# Antibody variants against a bacterial glutathione S-transferase

Target, a bacterial glutathione S-transferase: MLLRIASRDEWARDREAGAIPLDPDGFVHCSDPGTVHLPANRVFPGRHDLVLLVIDPEGLPVLWEPGDGDETGPWFPHVYGPVPADAVVAVQEFTPDTDGVFRPPPVL

Starting antibody Fv, numbered sequentially along each chain: VH: QVQLVQSGAEVKKPGASVKVSCKAFGYTFTSDGIHWVRQAPGQGLEWVGWIFPKFGVTKYAQKFQGRVTMTRDTSISTAYMELSRLRSDDTAVYYCARGPISGRYNFMLVWGQGTMVTVSS VL: DIQMTQSPSSVSASVGDRVTIACRASQDIRDAVNWYQQRPGKAPQLLIYAADTLESGVPSRFSGSGSGTDFTLTINSLQPEDFATYYCQQDVRLLTTFGGGTKLEIK

In silico complex, binder last:
Amino acid sequence: MLLRIASRDEWARDREAGAIPLDPDGFVHCSDPGTVHLPANRVFPGRHDLVLLVIDPEGLPVLWEPGDGDETGPWFPHVYGPVPADAVVAVQEFTPDTDGVFRPPPVL
Amino acid sequence: QVQLVQSGAEVKKPGASVKVSCKAFGYTFTSDGIHWVRQAPGQGLEWVGWIFPKFGVTKYAQKFQGRVTMTRDTSISTAYMELSRLRSDDTAVYYCARGPISGRYNFMLVWGQGTMVTVSS
Amino acid sequence: DIQMTQSPSSVSASVGDRVTIACRASQDIRDAVNWYQQRPGKAPQLLIYAADTLESGVPSRFSGSGSGTDFTLTINSLQPEDFATYYCQQDVRLLTTFGGGTKLEIK
């Protein structure tokens, strides 16, 4: 399973459109449960409007690559195509802890 | 049996375009990516780009940006590579190759037989 | 781009010899290296992926090793059919690159 961080509003729009579109850099950024907190803290510090989209990767063009600009860091699943809305099998709340820091989600 | 069959040899003049086809047999065409790799006479392998047939999403090597277009027709399980504004150093054998679409791998498992494109004045 | 430097560019050896071909990446790529054999006039064929995993049907005399930046392909008892050119490929990212190739000539 892959995890996509989205705001509630962003997911509502993508669901209505039928797919999660490619990000501007040419793929859909996703994470696994052990690393999802890294982009959450880097890109969305302190946000309380986020959800985790739980994605079934079957039939999707997923390649595991180092994060952008971090060739020696952890590798992330990049989806080189749109993610159909029906590939999202669950939606979970994702909020920072009381210290404002996102941590790995408790169960998936 | 899984196989990729390419169109026949082409002879072109500088400035023209060429479109090479690659027909897939024996697997679900939309389930894997198609790479295009060329090899000039006596030279090594050079990656040109990639298409994912299910969505038509492409990526090209920077060297070919603006001159290459990769497309597909899923109804006949065929991928295409079109290279425009040809010059003599585009003379090469052009291969299509099937590779995995998920996991950690971007290797090329099944290769077409190659299409010789000769560009001469 | 990640550059793959392959050495030697050619090697001559006898049947039964052990041959080692090297490939160096311009940066740490973990185990993201694949090896191909190309016989004259033929398309390349995958031999090894993920640095050391033999593709199905590849003879056990072929082996791969390495991680990080330095990788090797070894042929442990050279046979006449192993006359070919060998290429490494990095597949760290979708934008992939090949090494320059090593031509293996059998004496």

All structures and binding outcomes here are computed predictions, not laboratory measurements.

## Threonine in place of heavy-chain Val57

With threonine in place of heavy-chain Val57, in CDR-H2, predicted affinity increases. Valine only grazes target Leu22, Tyr80, Gly81 and Pro82, whereas threonine settles against Tyr80 and Gly81, although heavy-chain Lys59 loses its contacts. A similarly sized but more polar side chain may suit the backbone there. This variant becomes the running best.

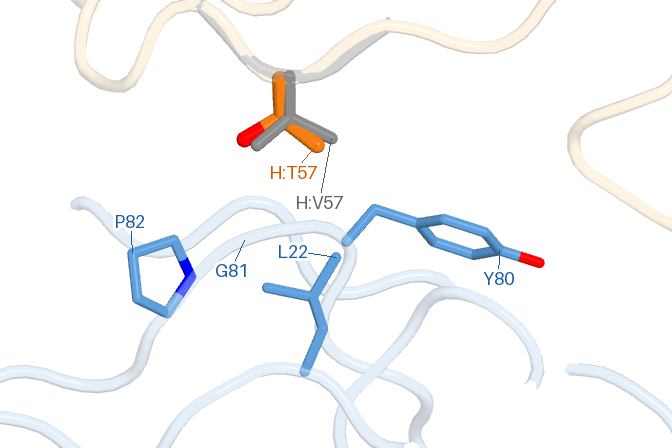
Threonine (orange) in place of heavy-chain Val57 (gray), with target Leu22, Tyr80, Gly81 and Pro82 (blue). In every panel, a dashed line is a polar contact in that particular model; a bond that most other predictions lack is treated as absent in the text.

## Valine in place of heavy-chain Phe55 and Arg104

Valine in place of both heavy-chain Phe55 and Arg104 ranks far worse. Phe55 had covered target Leu60, Pro61, Pro82 and Pro84, while Arg104, in CDR-H3, lay against target Trp64. The variant cannot be placed reliably, so lost packing at either site is only a plausible cause.

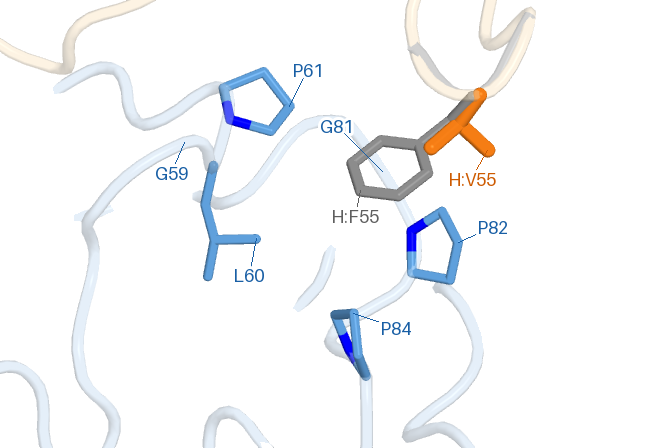
Valine in place of heavy-chain Phe55, overlaid on the earlier pose, with target Leu60, Pro61, Pro82 and Pro84.

## Isoleucine in place of heavy-chain Trp50

Isoleucine in place of heavy-chain Trp50 ranks about the same and is not kept. Tryptophan rests on target Pro61 and Tyr80, while isoleucine makes no lasting contact. Neighbors may compensate, since heavy-chain Phe52 now reaches target Tyr80 and heavy-chain Phe55 reaches target Gly81.

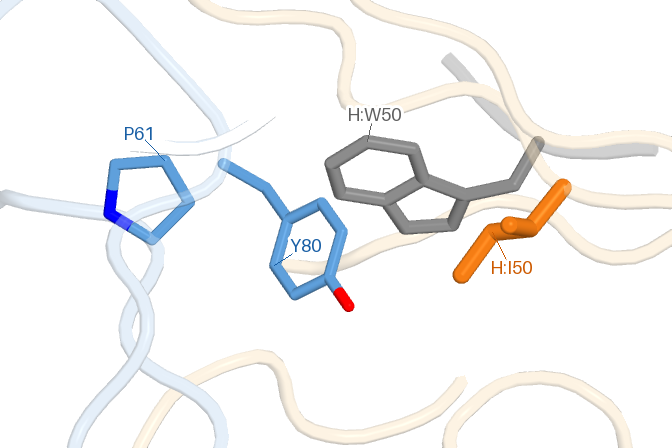
Isoleucine in place of heavy-chain Trp50, with target Pro61 and Tyr80.

## Lysine in place of heavy-chain Phe52

Lysine in place of heavy-chain Phe52 is expected to reduce affinity sharply. The phenyl ring had lain against target Pro61, and no dependable binding arrangement emerges for the variant. Aromatic faces pair well with proline rings, a fit that a flexible, charged lysine probably cannot reproduce.

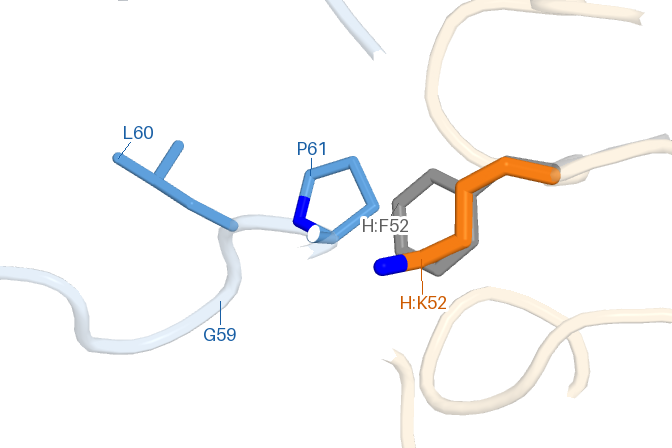
Lysine in place of heavy-chain Phe52, overlaid on the earlier pose, with target Gly59, Leu60 and Pro61.

## Threonine in place of heavy-chain Gly103, glutamine in place of light-chain Arg93

Threonine in place of heavy-chain Gly103, with glutamine in place of light-chain Arg93, comes out far behind in the prediction. Gly103 had formed backbone hydrogen bonds with target strand residues Val62 and Trp64. Arg93 had contacted target Glu65 and Pro66 and formed a salt bridge with Glu71. The new geometry is uncertain, and either mutation could be responsible.

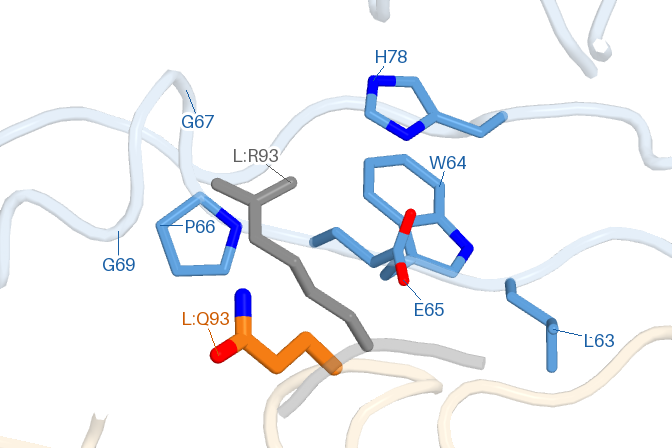
Glutamine in place of light-chain Arg93, with target Trp64, Glu65, Pro66 and Gly67.

## Alanine in place of light-chain Val92

Alanine in place of light-chain Val92, in CDR-L3, gives a better predicted binder and the new running best. Valine touches target Pro66 and Trp75, alanine only Trp75, and the salt bridge from light-chain Arg93 disappears. These losses do not explain the gain, though a smaller side chain may fit more easily.

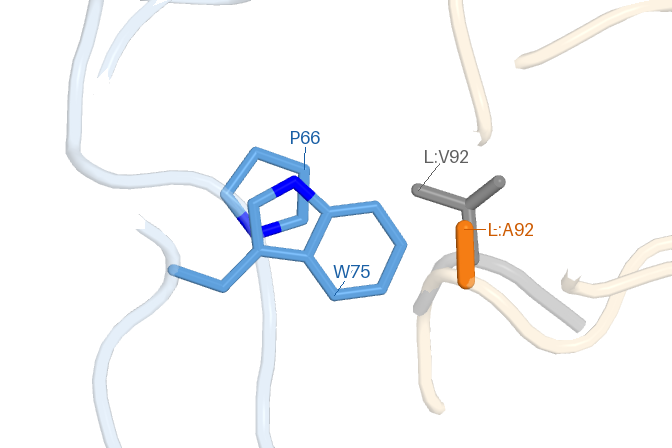
Alanine in place of light-chain Val92, with target Pro66 and Trp75.

## Valine in place of heavy-chain Phe55, isoleucine in place of light-chain Arg30

With valine in place of heavy-chain Phe55 and isoleucine in place of light-chain Arg30, predicted affinity decreases steeply. The mutations remove both the ring covering target Leu60, Pro61 and Pro82 and an arginine that touched target Trp75 and hydrogen-bonded to the Gly73 backbone. Either loss could matter, and the modelled complex is too uncertain to interpret.

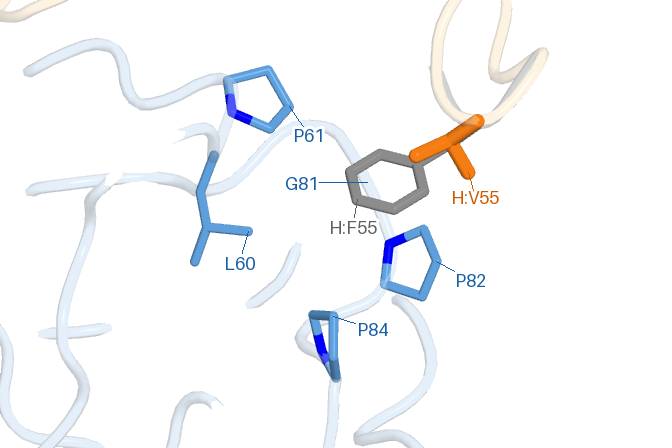
Valine in place of heavy-chain Phe55, overlaid on the earlier pose, with target Leu60, Pro61 and Pro82.

## Leucine in place of light-chain Ala32

Leucine in place of light-chain Ala32, in CDR-L1, ranks far worse. Both residues contact target Trp75. Polar contacts to target Glu71 appear, while heavy-chain Lys54 loses its hydrogen bond to target Gly59, suggesting that the added bulk shifts the antibody.

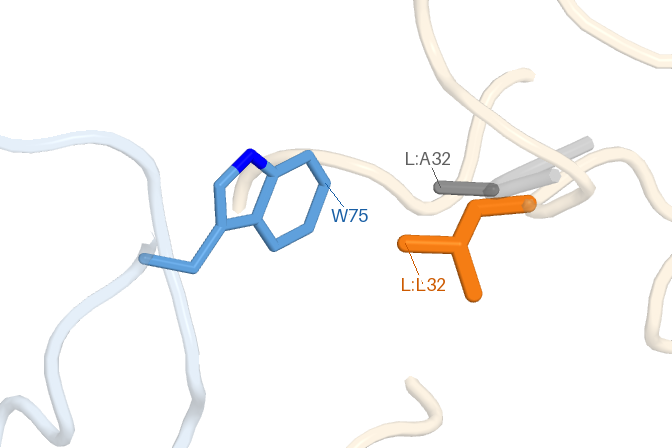
Leucine in place of light-chain Ala32, with target Trp75.

## Tryptophan in place of heavy-chain Phe55, isoleucine in place of light-chain Arg30

Tryptophan in place of heavy-chain Phe55, with isoleucine in place of light-chain Arg30, makes a much poorer predicted binder. Tryptophan keeps phenylalanine's contacts and adds target Gly81 and Pro84. Isoleucine still meets target Trp75 but cannot supply arginine's hydrogen bond to Gly73. Wider contact is no guarantee of improvement, though the two effects cannot be separated.

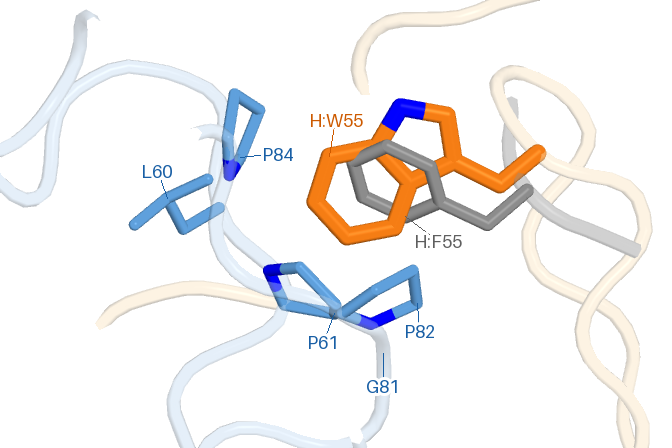
Tryptophan in place of heavy-chain Phe55, with target Leu60, Pro61, Gly81, Pro82 and Pro84.

## Serine in place of light-chain Ala32, glycine in place of light-chain Asp91

Serine in place of light-chain Ala32, together with glycine in place of light-chain Asp91, is expected to enhance affinity. Serine touches target Trp75 more lightly than alanine, and glycine, like aspartate, only skims target Leu63. Heavy-chain Arg104 regains contact with target Trp64. Less crowding or the removal of a charge may help, but neither mutation is tested alone. Both enter the running best.

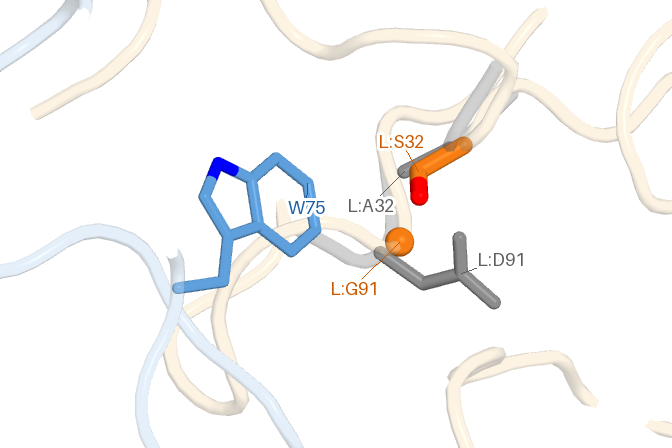
Serine and glycine in place of light-chain Ala32 and Asp91, with target Trp75.

## Valine in place of light-chain Arg30

Valine in place of light-chain Arg30 falls far behind in the prediction. Both residues lean on target Trp75, while heavy-chain Thr57 loses its packing against target Tyr80. Arginine's long, cationic side chain may suit the indole ring better than a short, branched one, which could also contribute to both earlier results with isoleucine here.

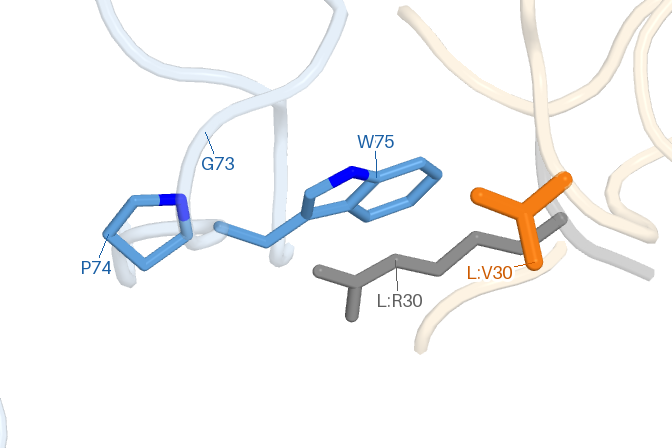
Valine in place of light-chain Arg30, with target Gly73, Pro74 and Trp75.

## Isoleucine in place of heavy-chain Phe55, phenylalanine in place of heavy-chain Gly103

Isoleucine in place of heavy-chain Phe55, with phenylalanine in place of heavy-chain Gly103, ranks worse. Isoleucine gives up target Leu60 and Pro61 and merely brushes Gly81 and Pro82. Phe103 keeps the backbone hydrogen bond to target Val62 but loses that to Trp64. Thinner packing and weaker strand pairing may both contribute.

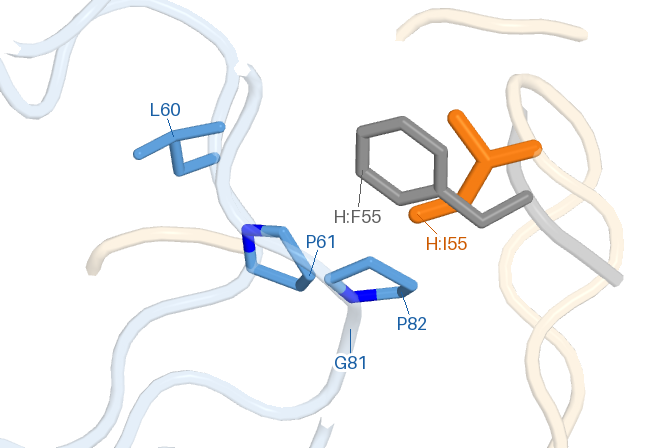
Isoleucine in place of heavy-chain Phe55, with target Leu60, Pro61, Gly81 and Pro82.

## Isoleucine in place of heavy-chain Pro100

Isoleucine in place of heavy-chain Pro100 leaves predicted affinity about level, and the running best stands. Neither residue holds a steady target contact, which may explain the tolerance, although heavy-chain Gly103 loses its hydrogen bond to target Val62.

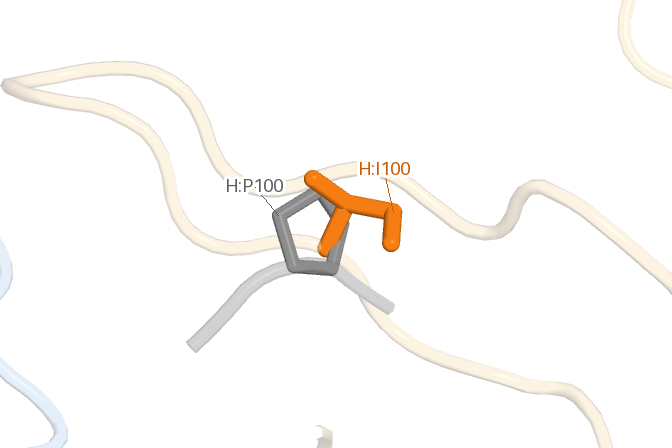
Isoleucine in place of heavy-chain Pro100, with no target residue near enough to draw.

## Glutamate in place of light-chain Ala92

With glutamate in place of light-chain Ala92, predicted affinity decreases greatly. Contact moves from target Trp75 to Pro66, and new hydrogen bonds from light-chain Arg30 to the target backbone at Glu71 and Thr72 do not compensate. Glutamate may be too large, and its charge may suit this acidic neighborhood poorly.

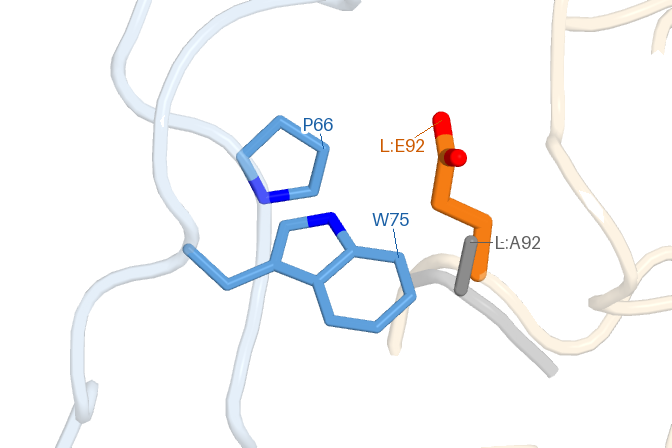
Glutamate in place of light-chain Ala92, with target Pro66 and Trp75.

## Leucine in place of light-chain Ile29

Leucine in place of light-chain Ile29 roughly ties with the running best and is not carried forward. Both isomers only graze target Trp75, so the interface probably changes little.

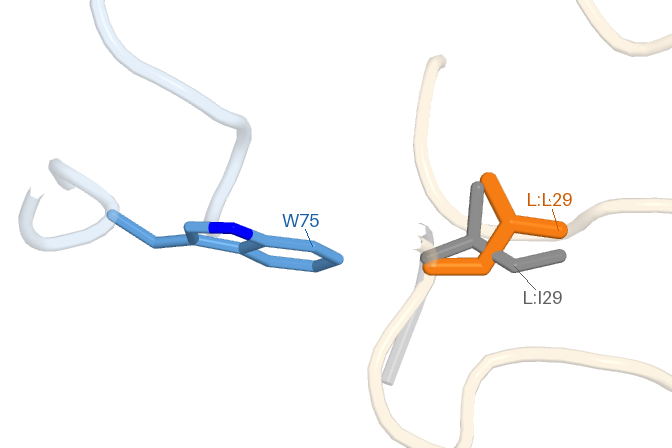
Leucine in place of light-chain Ile29, with target Trp75.

## Histidine in place of heavy-chain Phe52

Histidine in place of heavy-chain Phe52 yields a far poorer predicted binder. It still meets target Pro61, but heavy-chain Trp50, Phe55 and Thr57 lose target Pro61, Leu60 and Gly81, respectively, while new contacts form at Tyr80. Together with the lysine result, this suggests that the loop needs a nonpolar residue here.

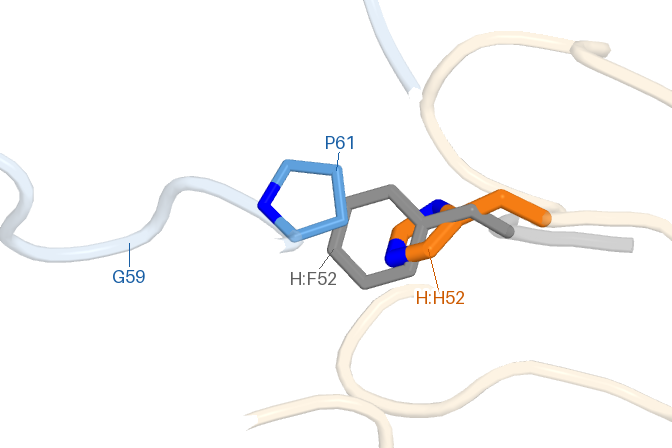
Histidine in place of heavy-chain Phe52, with target Gly59 and Pro61.

## The final design and what the predictions favor

The best design overall carries threonine in place of heavy-chain Val57, with serine, glycine and alanine in place of light-chain Ala32, Asp91 and Val92. It ranks far better than the start, and its interface is predicted with confidence.

Final sequence: VH: QVQLVQSGAEVKKPGASVKVSCKAFGYTFTSDGIHWVRQAPGQGLEWVGWIFPKFGTTKYAQKFQGRVTMTRDTSISTAYMELSRLRSDDTAVYYCARGPISGRYNFMLVWGQGTMVTVSS VL: DIQMTQSPSSVSASVGDRVTIACRASQDIRDSVNWYQQRPGKAPQLLIYAADTLESGVPSRFSGSGSGTDFTLTINSLQPEDFATYYCQQGARLLTTFGGGTKLEIK

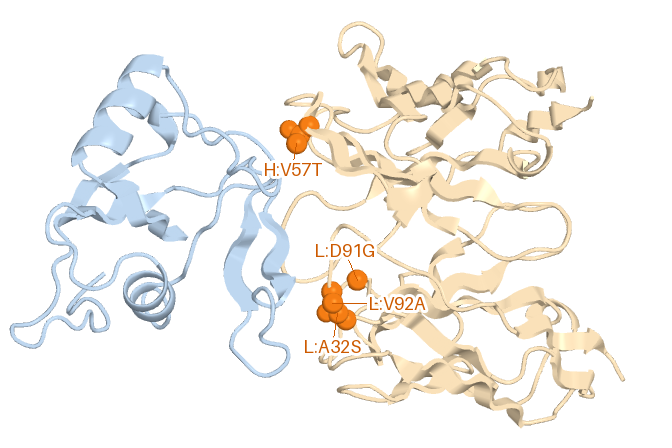
The final complex, with the target pale blue, the antibody pale orange and side chains that differ from the start as orange spheres.

On the heavy chain, the predictions favor phenylalanines at 52 and 55 against the target's hydrophobic Leu60, Pro61 and Pro82, and threonine at 57 beside target Tyr80 and Gly81. Heavy-chain Ile101 and Gly103 pair through their backbones with the target strand at Val62 and Trp64. The cases for Phe55 and Gly103 rest on paired mutations and are less certain.

On the light chain, they favor arginine at 30 and small residues at 32 and 92 around target Trp75, with Ser32 accompanied by Gly91. Light-chain Arg93 and Leu94 add hydrogen bonds to target Pro66 and Glu65.

The changes to avoid, by these predictions, are polar residues at heavy-chain 52, branched aliphatic residues at light-chain 30 and probably heavy-chain 55, and extra bulk at light-chain 32 or 92, even when they bring new contacts.